The target was ribosomal protein L11 methyltransferase from Betaproteobacteria.

Target sequence: MDTQLKNGESVLDYGCGSGILTIASLKLGAGSAVGVDIDEQAIRASKDNAEQNNVDAQFFLPDGLPQGQFDVVVANILANPLRMLGEMLAARTKQGGRIVLSGLLDEQIEELSGIYSQWFDLDPAETEEGWARLSGTKR

Starting nanobody (VHH), numbered sequentially: EVQLVESGGGLVQAGGSLRLSCAASGSISSIDFMGWYRQAPGKQRVVVASILPFGLIYYSNSVKGRFTISRDNAKNTVYLQMNSLKPEDTAVYYCWLLTEGFQFYWGQGTQVTVSS

All structures and changes in binding were predicted computationally rather than measured in the laboratory.

The first design introduced Y59D/L98I/F102Y into the nanobody. Y59 in CDR2 had contacted target Q4, while in CDR3 L98 had contacted target I20, and F102 target I20, I23 and N49. The variant was predicted to bind far less tightly than the starting nanobody, which remained the current lead. No reliable binding mode emerged, and the loss could not be assigned to any one substitution.

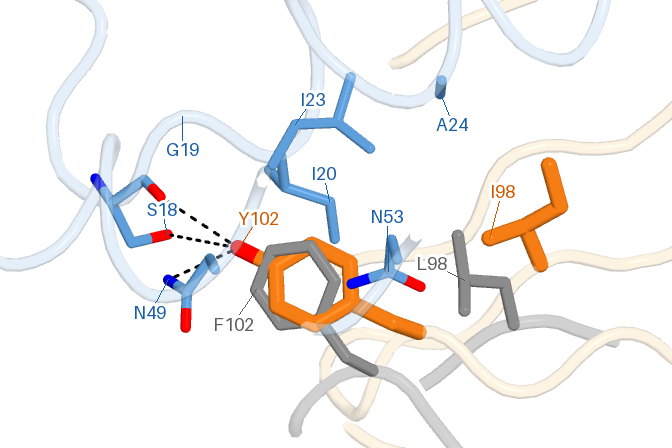
Binder F102Y and L98I near target I20, I23 and N49, with old side chains in gray, new ones in orange and target residues in blue. Each close-up shows one of several predicted models, with close polar atoms joined by dashes; the text follows the consensus of the predictions, so the two can differ.

L98R replaced the CDR3 leucine that lay against target I20. The binder bearing it fell far short of the current lead in the prediction. It could not be placed with confidence, plausibly because a charged side chain suits this nonpolar helical surface poorly.

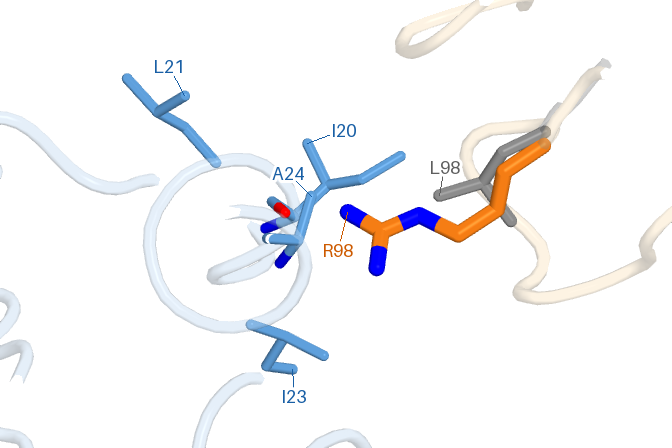
L98R, overlaid on the earlier design's pose, near target I20, L21, I23 and A24.

L52F enlarged a CDR2 residue that touched target L21 and L28. The variant's predicted affinity sank far below that of the current lead. Its binding mode was uncertain, but the space beside these leucines may be too tight for an aromatic ring.

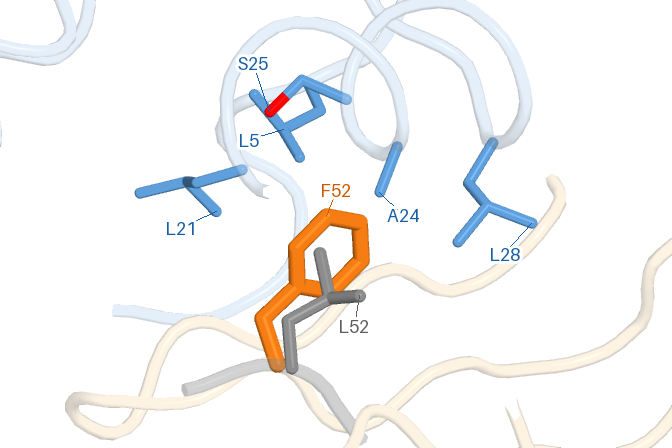
L52F near target L21, A24 and L28.

F102I removed the CDR3 ring that rested on target I20, I23 and N49. Taken alone, this substitution was expected to weaken binding greatly relative to the current lead. No dependable complex was obtained, suggesting that hydrophobicity without the broad, flat ring was insufficient.

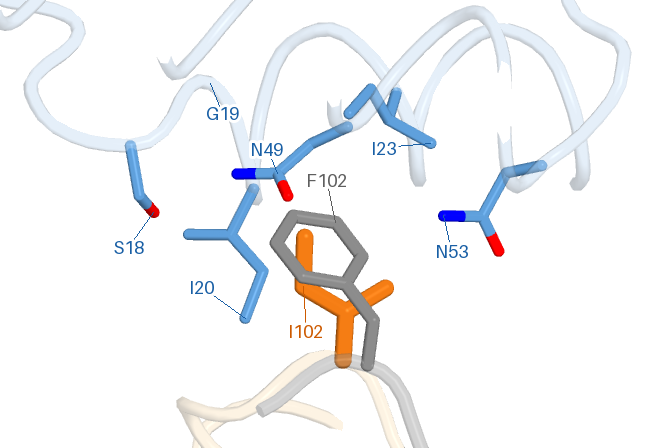
F102I near target I20, I23 and N49.

S50V/Y58V/F102I combined that substitution with two in CDR2, where S50 had touched target L28 and Y58 had contacted target N7 and L28, hydrogen-bonding to N7. In the model, this binder underperformed the current lead by a wide margin. Its placement was unresolved, and because F102I alone had a similar effect, little could be learned about the valines.

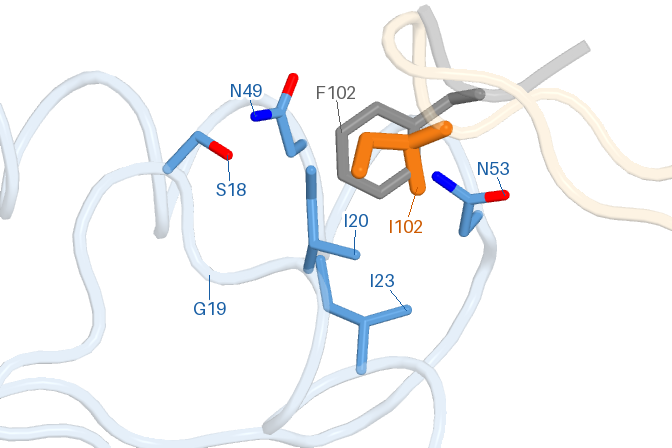
The F102I site of S50V/Y58V/F102I, near target I20, I23 and N49.

F102S put a small polar residue in place of the ring that met target I20, I23 and N49. Computed affinity dropped far below that of the current lead. The model offered no trustworthy complex, but serine was presumably too small and polar to cover the target's two isoleucines.

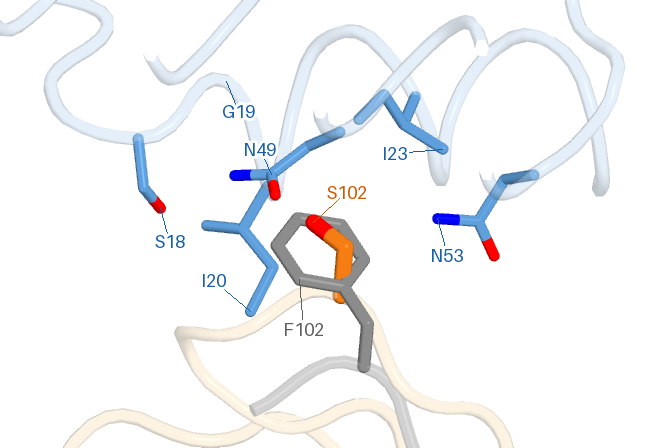
F102S near target I20, I23 and N49.

L52A/L56S/W96I made three side chains smaller. L52 had contacted target L21 and L28, L56 in CDR2 had contacted target T3 and L21, and W96 in CDR3 had grazed target L28. The variant was predicted to bind much more weakly than the current lead. No clear binding mode remained, possibly through loss of nonpolar packing, although the individual effects were not separated.

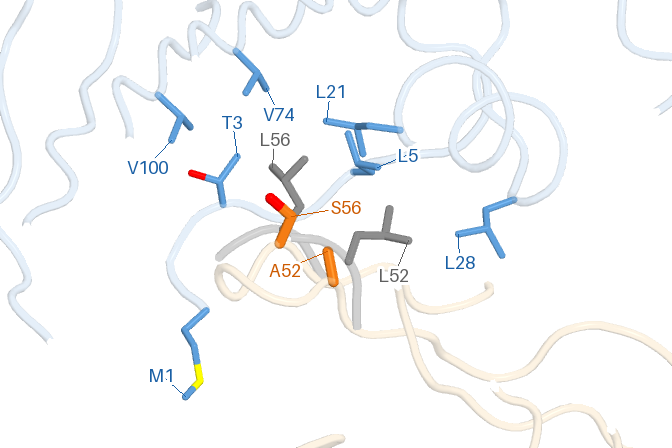
L56S and L52A, overlaid on the earlier design's pose, near target T3, L21 and L28.

E100L exchanged an acidic CDR3 residue, only marginally in contact with target I20, for a hydrophobic one. The resulting binder fared far worse than the current lead in the prediction. Its position on the target was uncertain, and the glancing original contact did not explain so large a loss.

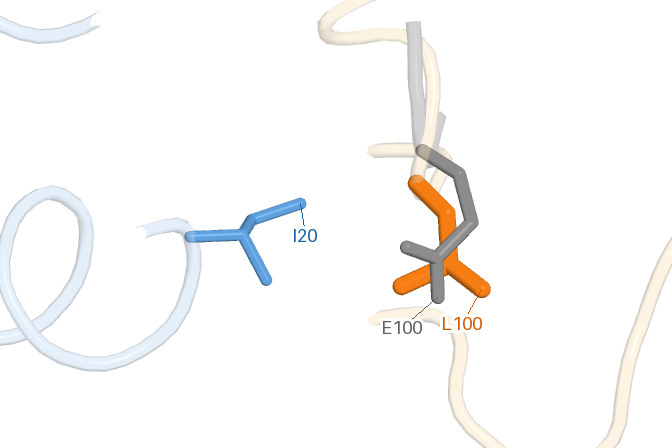
E100L near target I20.

F104E placed a negative charge at a CDR3 position where phenylalanine had brushed target K27. The variant's predicted affinity rose above that of the current lead, and the substitution was carried forward. E104 made no persistent contact with the target, so direct contacts did not account for the gain. Longer-range attraction to the lysine was one possibility.

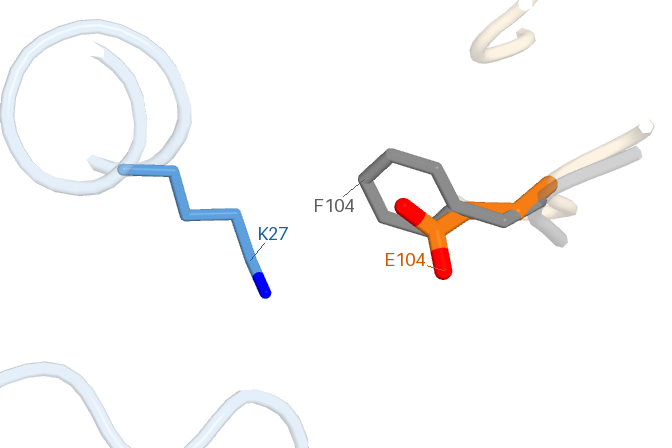
F104E near target K27.

I31S/I57T/T99N altered one residue in each CDR. I31 had no consistent target contact, and T99 only skimmed target I20. I57 lay against target D2 and formed main-chain hydrogen bonds with T3 and L5 in a target strand. Together, the substitutions were predicted to tighten binding, and this design became the current lead. S31, T57 and N99 reproduced the contact patterns of the residues they replaced, leaving the gain unexplained and attributable to no single substitution.

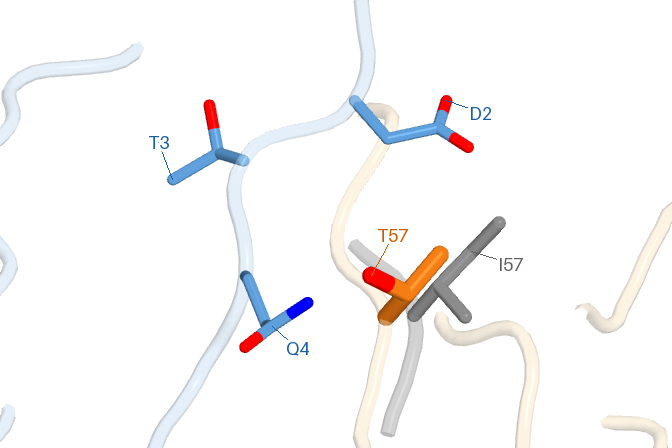
The I57T site of I31S/I57T/T99N, near target D2, T3 and Q4.

F54V shortened a CDR2 side chain that spanned target L21, V74, N76 and S102. The binder bearing it underperformed the current lead in the model. V54 still reached target V74, N76 and S102 but not L21, and binder L56 also lost contact with that leucine. The larger ring probably served to bridge the target's helix and the neighboring strands.

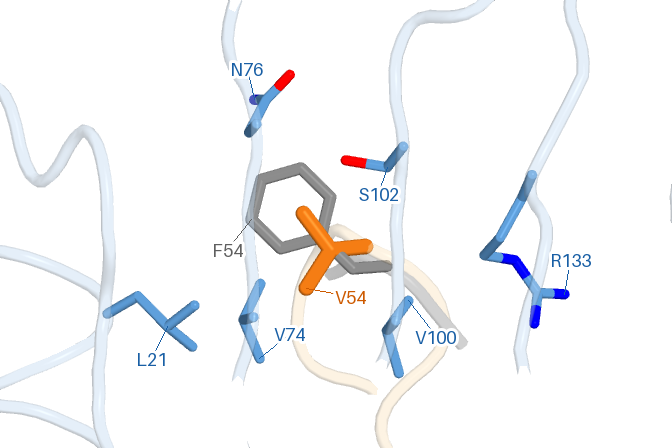
F54V near target L21, V74, N76 and S102.

F102Y, now as a single substitution, added a hydroxyl to the ring touching target I20, I23 and N49. Modelled affinity fell below that of the current lead. Y102 kept those contacts, reached target N53 and hydrogen-bonded to the main chain of target S18 and I20. The new bonds may not have repaid the cost of removing the hydroxyl from water.

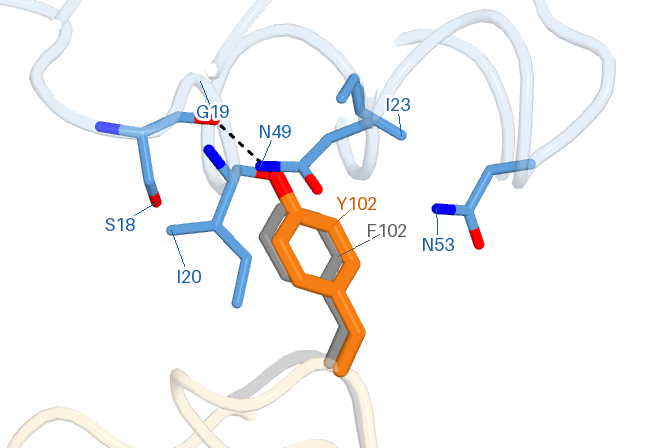
F102Y near target S18, I20, I23, N49 and N53.

F33K introduced lysine in CDR1, where phenylalanine had covered target I20, L21 and A24. This variant was expected to bind far less tightly than the current lead. No convincing complex was found. The likely cause was the exchange of a ring for a charged, flexible chain against a nonpolar face of the helix.

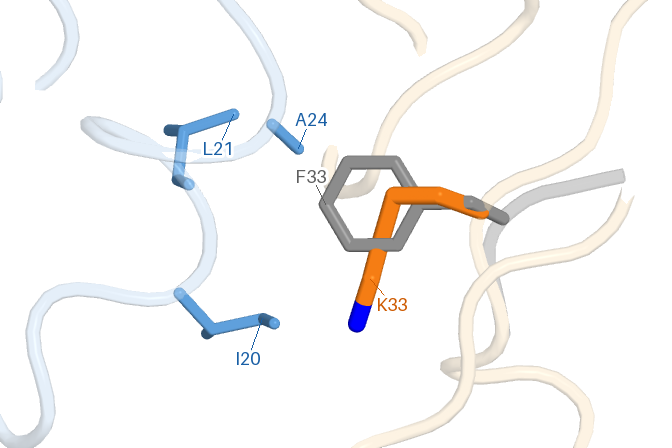
F33K near target I20, L21 and A24.

G55N added a side chain to the CDR2 glycine whose backbone hydrogen-bonded to that of target T3. In the prediction, this binder trailed the current lead. N55 preserved the backbone bond, formed a hydrogen bond to target E126 and touched target R133, so the contacts did not explain the decline. The loop may adopt a conformation more easily reached by glycine.

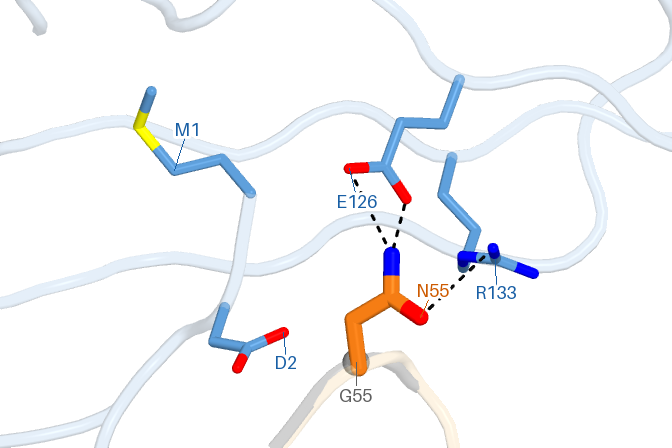
G55N near target D2, E126 and R133.

Y58F removed the hydroxyl from a CDR2 tyrosine that, in the current lead, rested on target L28 and hydrogen-bonded to target N7 and the L28 backbone. Predicted affinity increased, and the variant became the current lead. F58 gave up those hydrogen bonds but packed against target L5, N7, L28 and G29, while binder T57 gained a hydrogen bond to target D2. Without its hydroxyl, the ring may have settled more fully onto this surface.

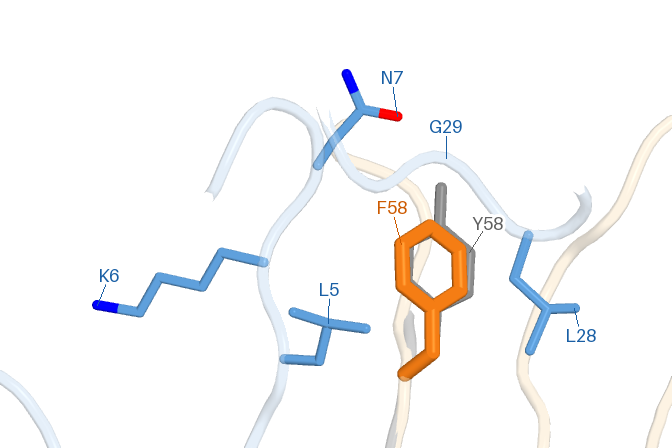
Y58F near target L5, N7, L28 and G29.

F102Y was then made in the F58 background, where F102 still contacted target I20, I23 and N49. The variant was predicted to bind less tightly than the current lead. Y102 again added a contact with target N53 and hydrogen bonds to the backbone of target S18 and I20. The repeat supported the inference that this site prefers a wholly nonpolar ring.

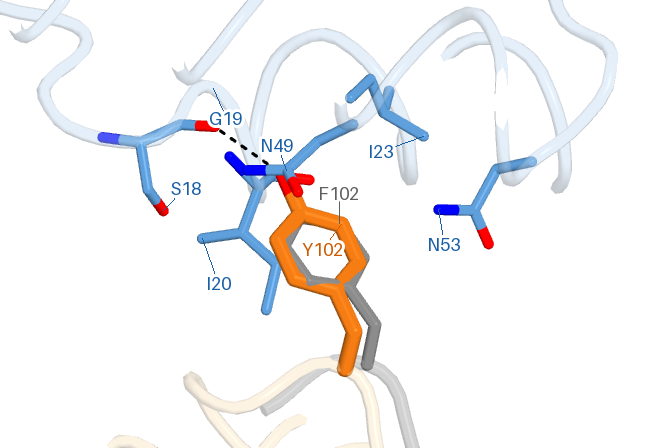
F102Y near target S18, I20, I23, N49 and N53.

T57D replaced the threonine that touched and hydrogen-bonded to target D2 while pairing its backbone with target T3 and L5. The binder bearing it did worse than the current lead in the model. D57 maintained the backbone pairing but lost both interactions with D2, probably because the two carboxylates repelled each other.

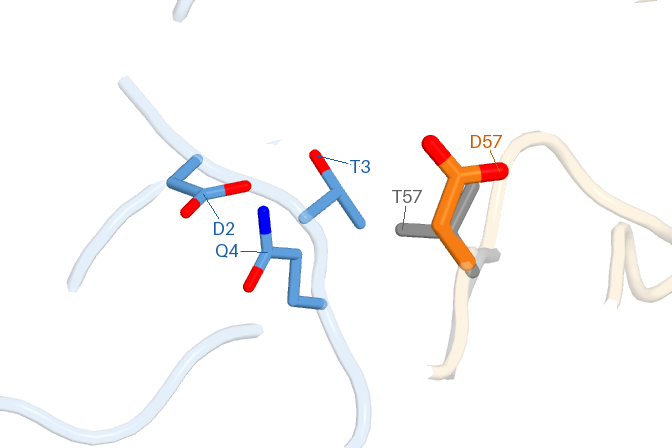
T57D near target D2, T3 and Q4.

L56R/F58Y/F102N made three interface residues more polar. L56 had contacted target T3 and L21, F58 target L5, N7, L28 and G29, and F102 target I20, I23 and N49. Computed affinity sank far below that of the current lead. The binding mode could not be established, nor the substitutions separated, although the loss agreed with the earlier preference for phenylalanine at binder positions 58 and 102.

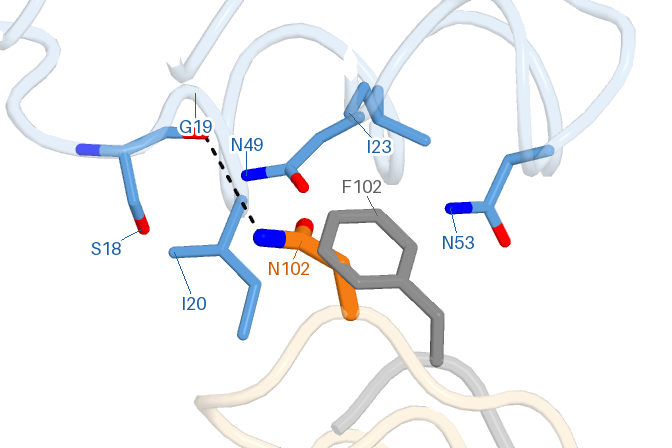
The F102N site of L56R/F58Y/F102N, near target I20, I23 and N49.

The best design overall carried I31S/I57T/Y58F/T99N/F104E. Its interface was modelled with confidence, and it was predicted to bind far more tightly than the starting nanobody.

Final sequence: EVQLVESGGGLVQAGGSLRLSCAASGSISSSDFMGWYRQAPGKQRVVVASILPFGLTFYSNSVKGRFTISRDNAKNTVYLQMNSLKPEDTAVYYCWLLNEGFQEYWGQGTQVTVSS

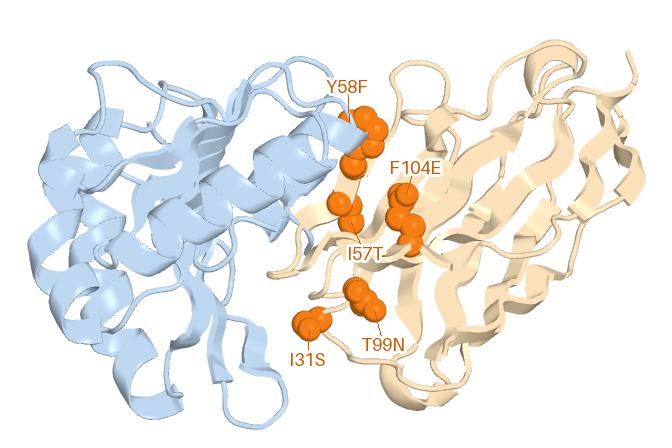
The final complex, with the target in pale blue, the binder in pale orange and the side chains of I31S/I57T/Y58F/T99N/F104E as orange spheres.

The predictions favored a binder that covered the target's helical surface from I20 to L28 with closely fitting nonpolar side chains. Binder F33, L98 and F102 surrounded target I20, F54 and L56 met target L21, and L52 and F58 lay against target L28. Phenylalanine was preferred to tyrosine at binder positions 58 and 102, despite tyrosine's hydrogen bonds, and to valine at 54. CDR2 also paired its backbone with target T3 and L5, with glycine favored at binder position 55 and an uncharged residue such as threonine at 57. At the margin of the interface, glutamate was favored at binder positions 100 and 104, for reasons the contacts did not reveal.

The predictions disfavored positive charge at binder positions 33 and 98, a ring at 52, any of the tested replacements for F102, and an aspartate at 57 beside target D2.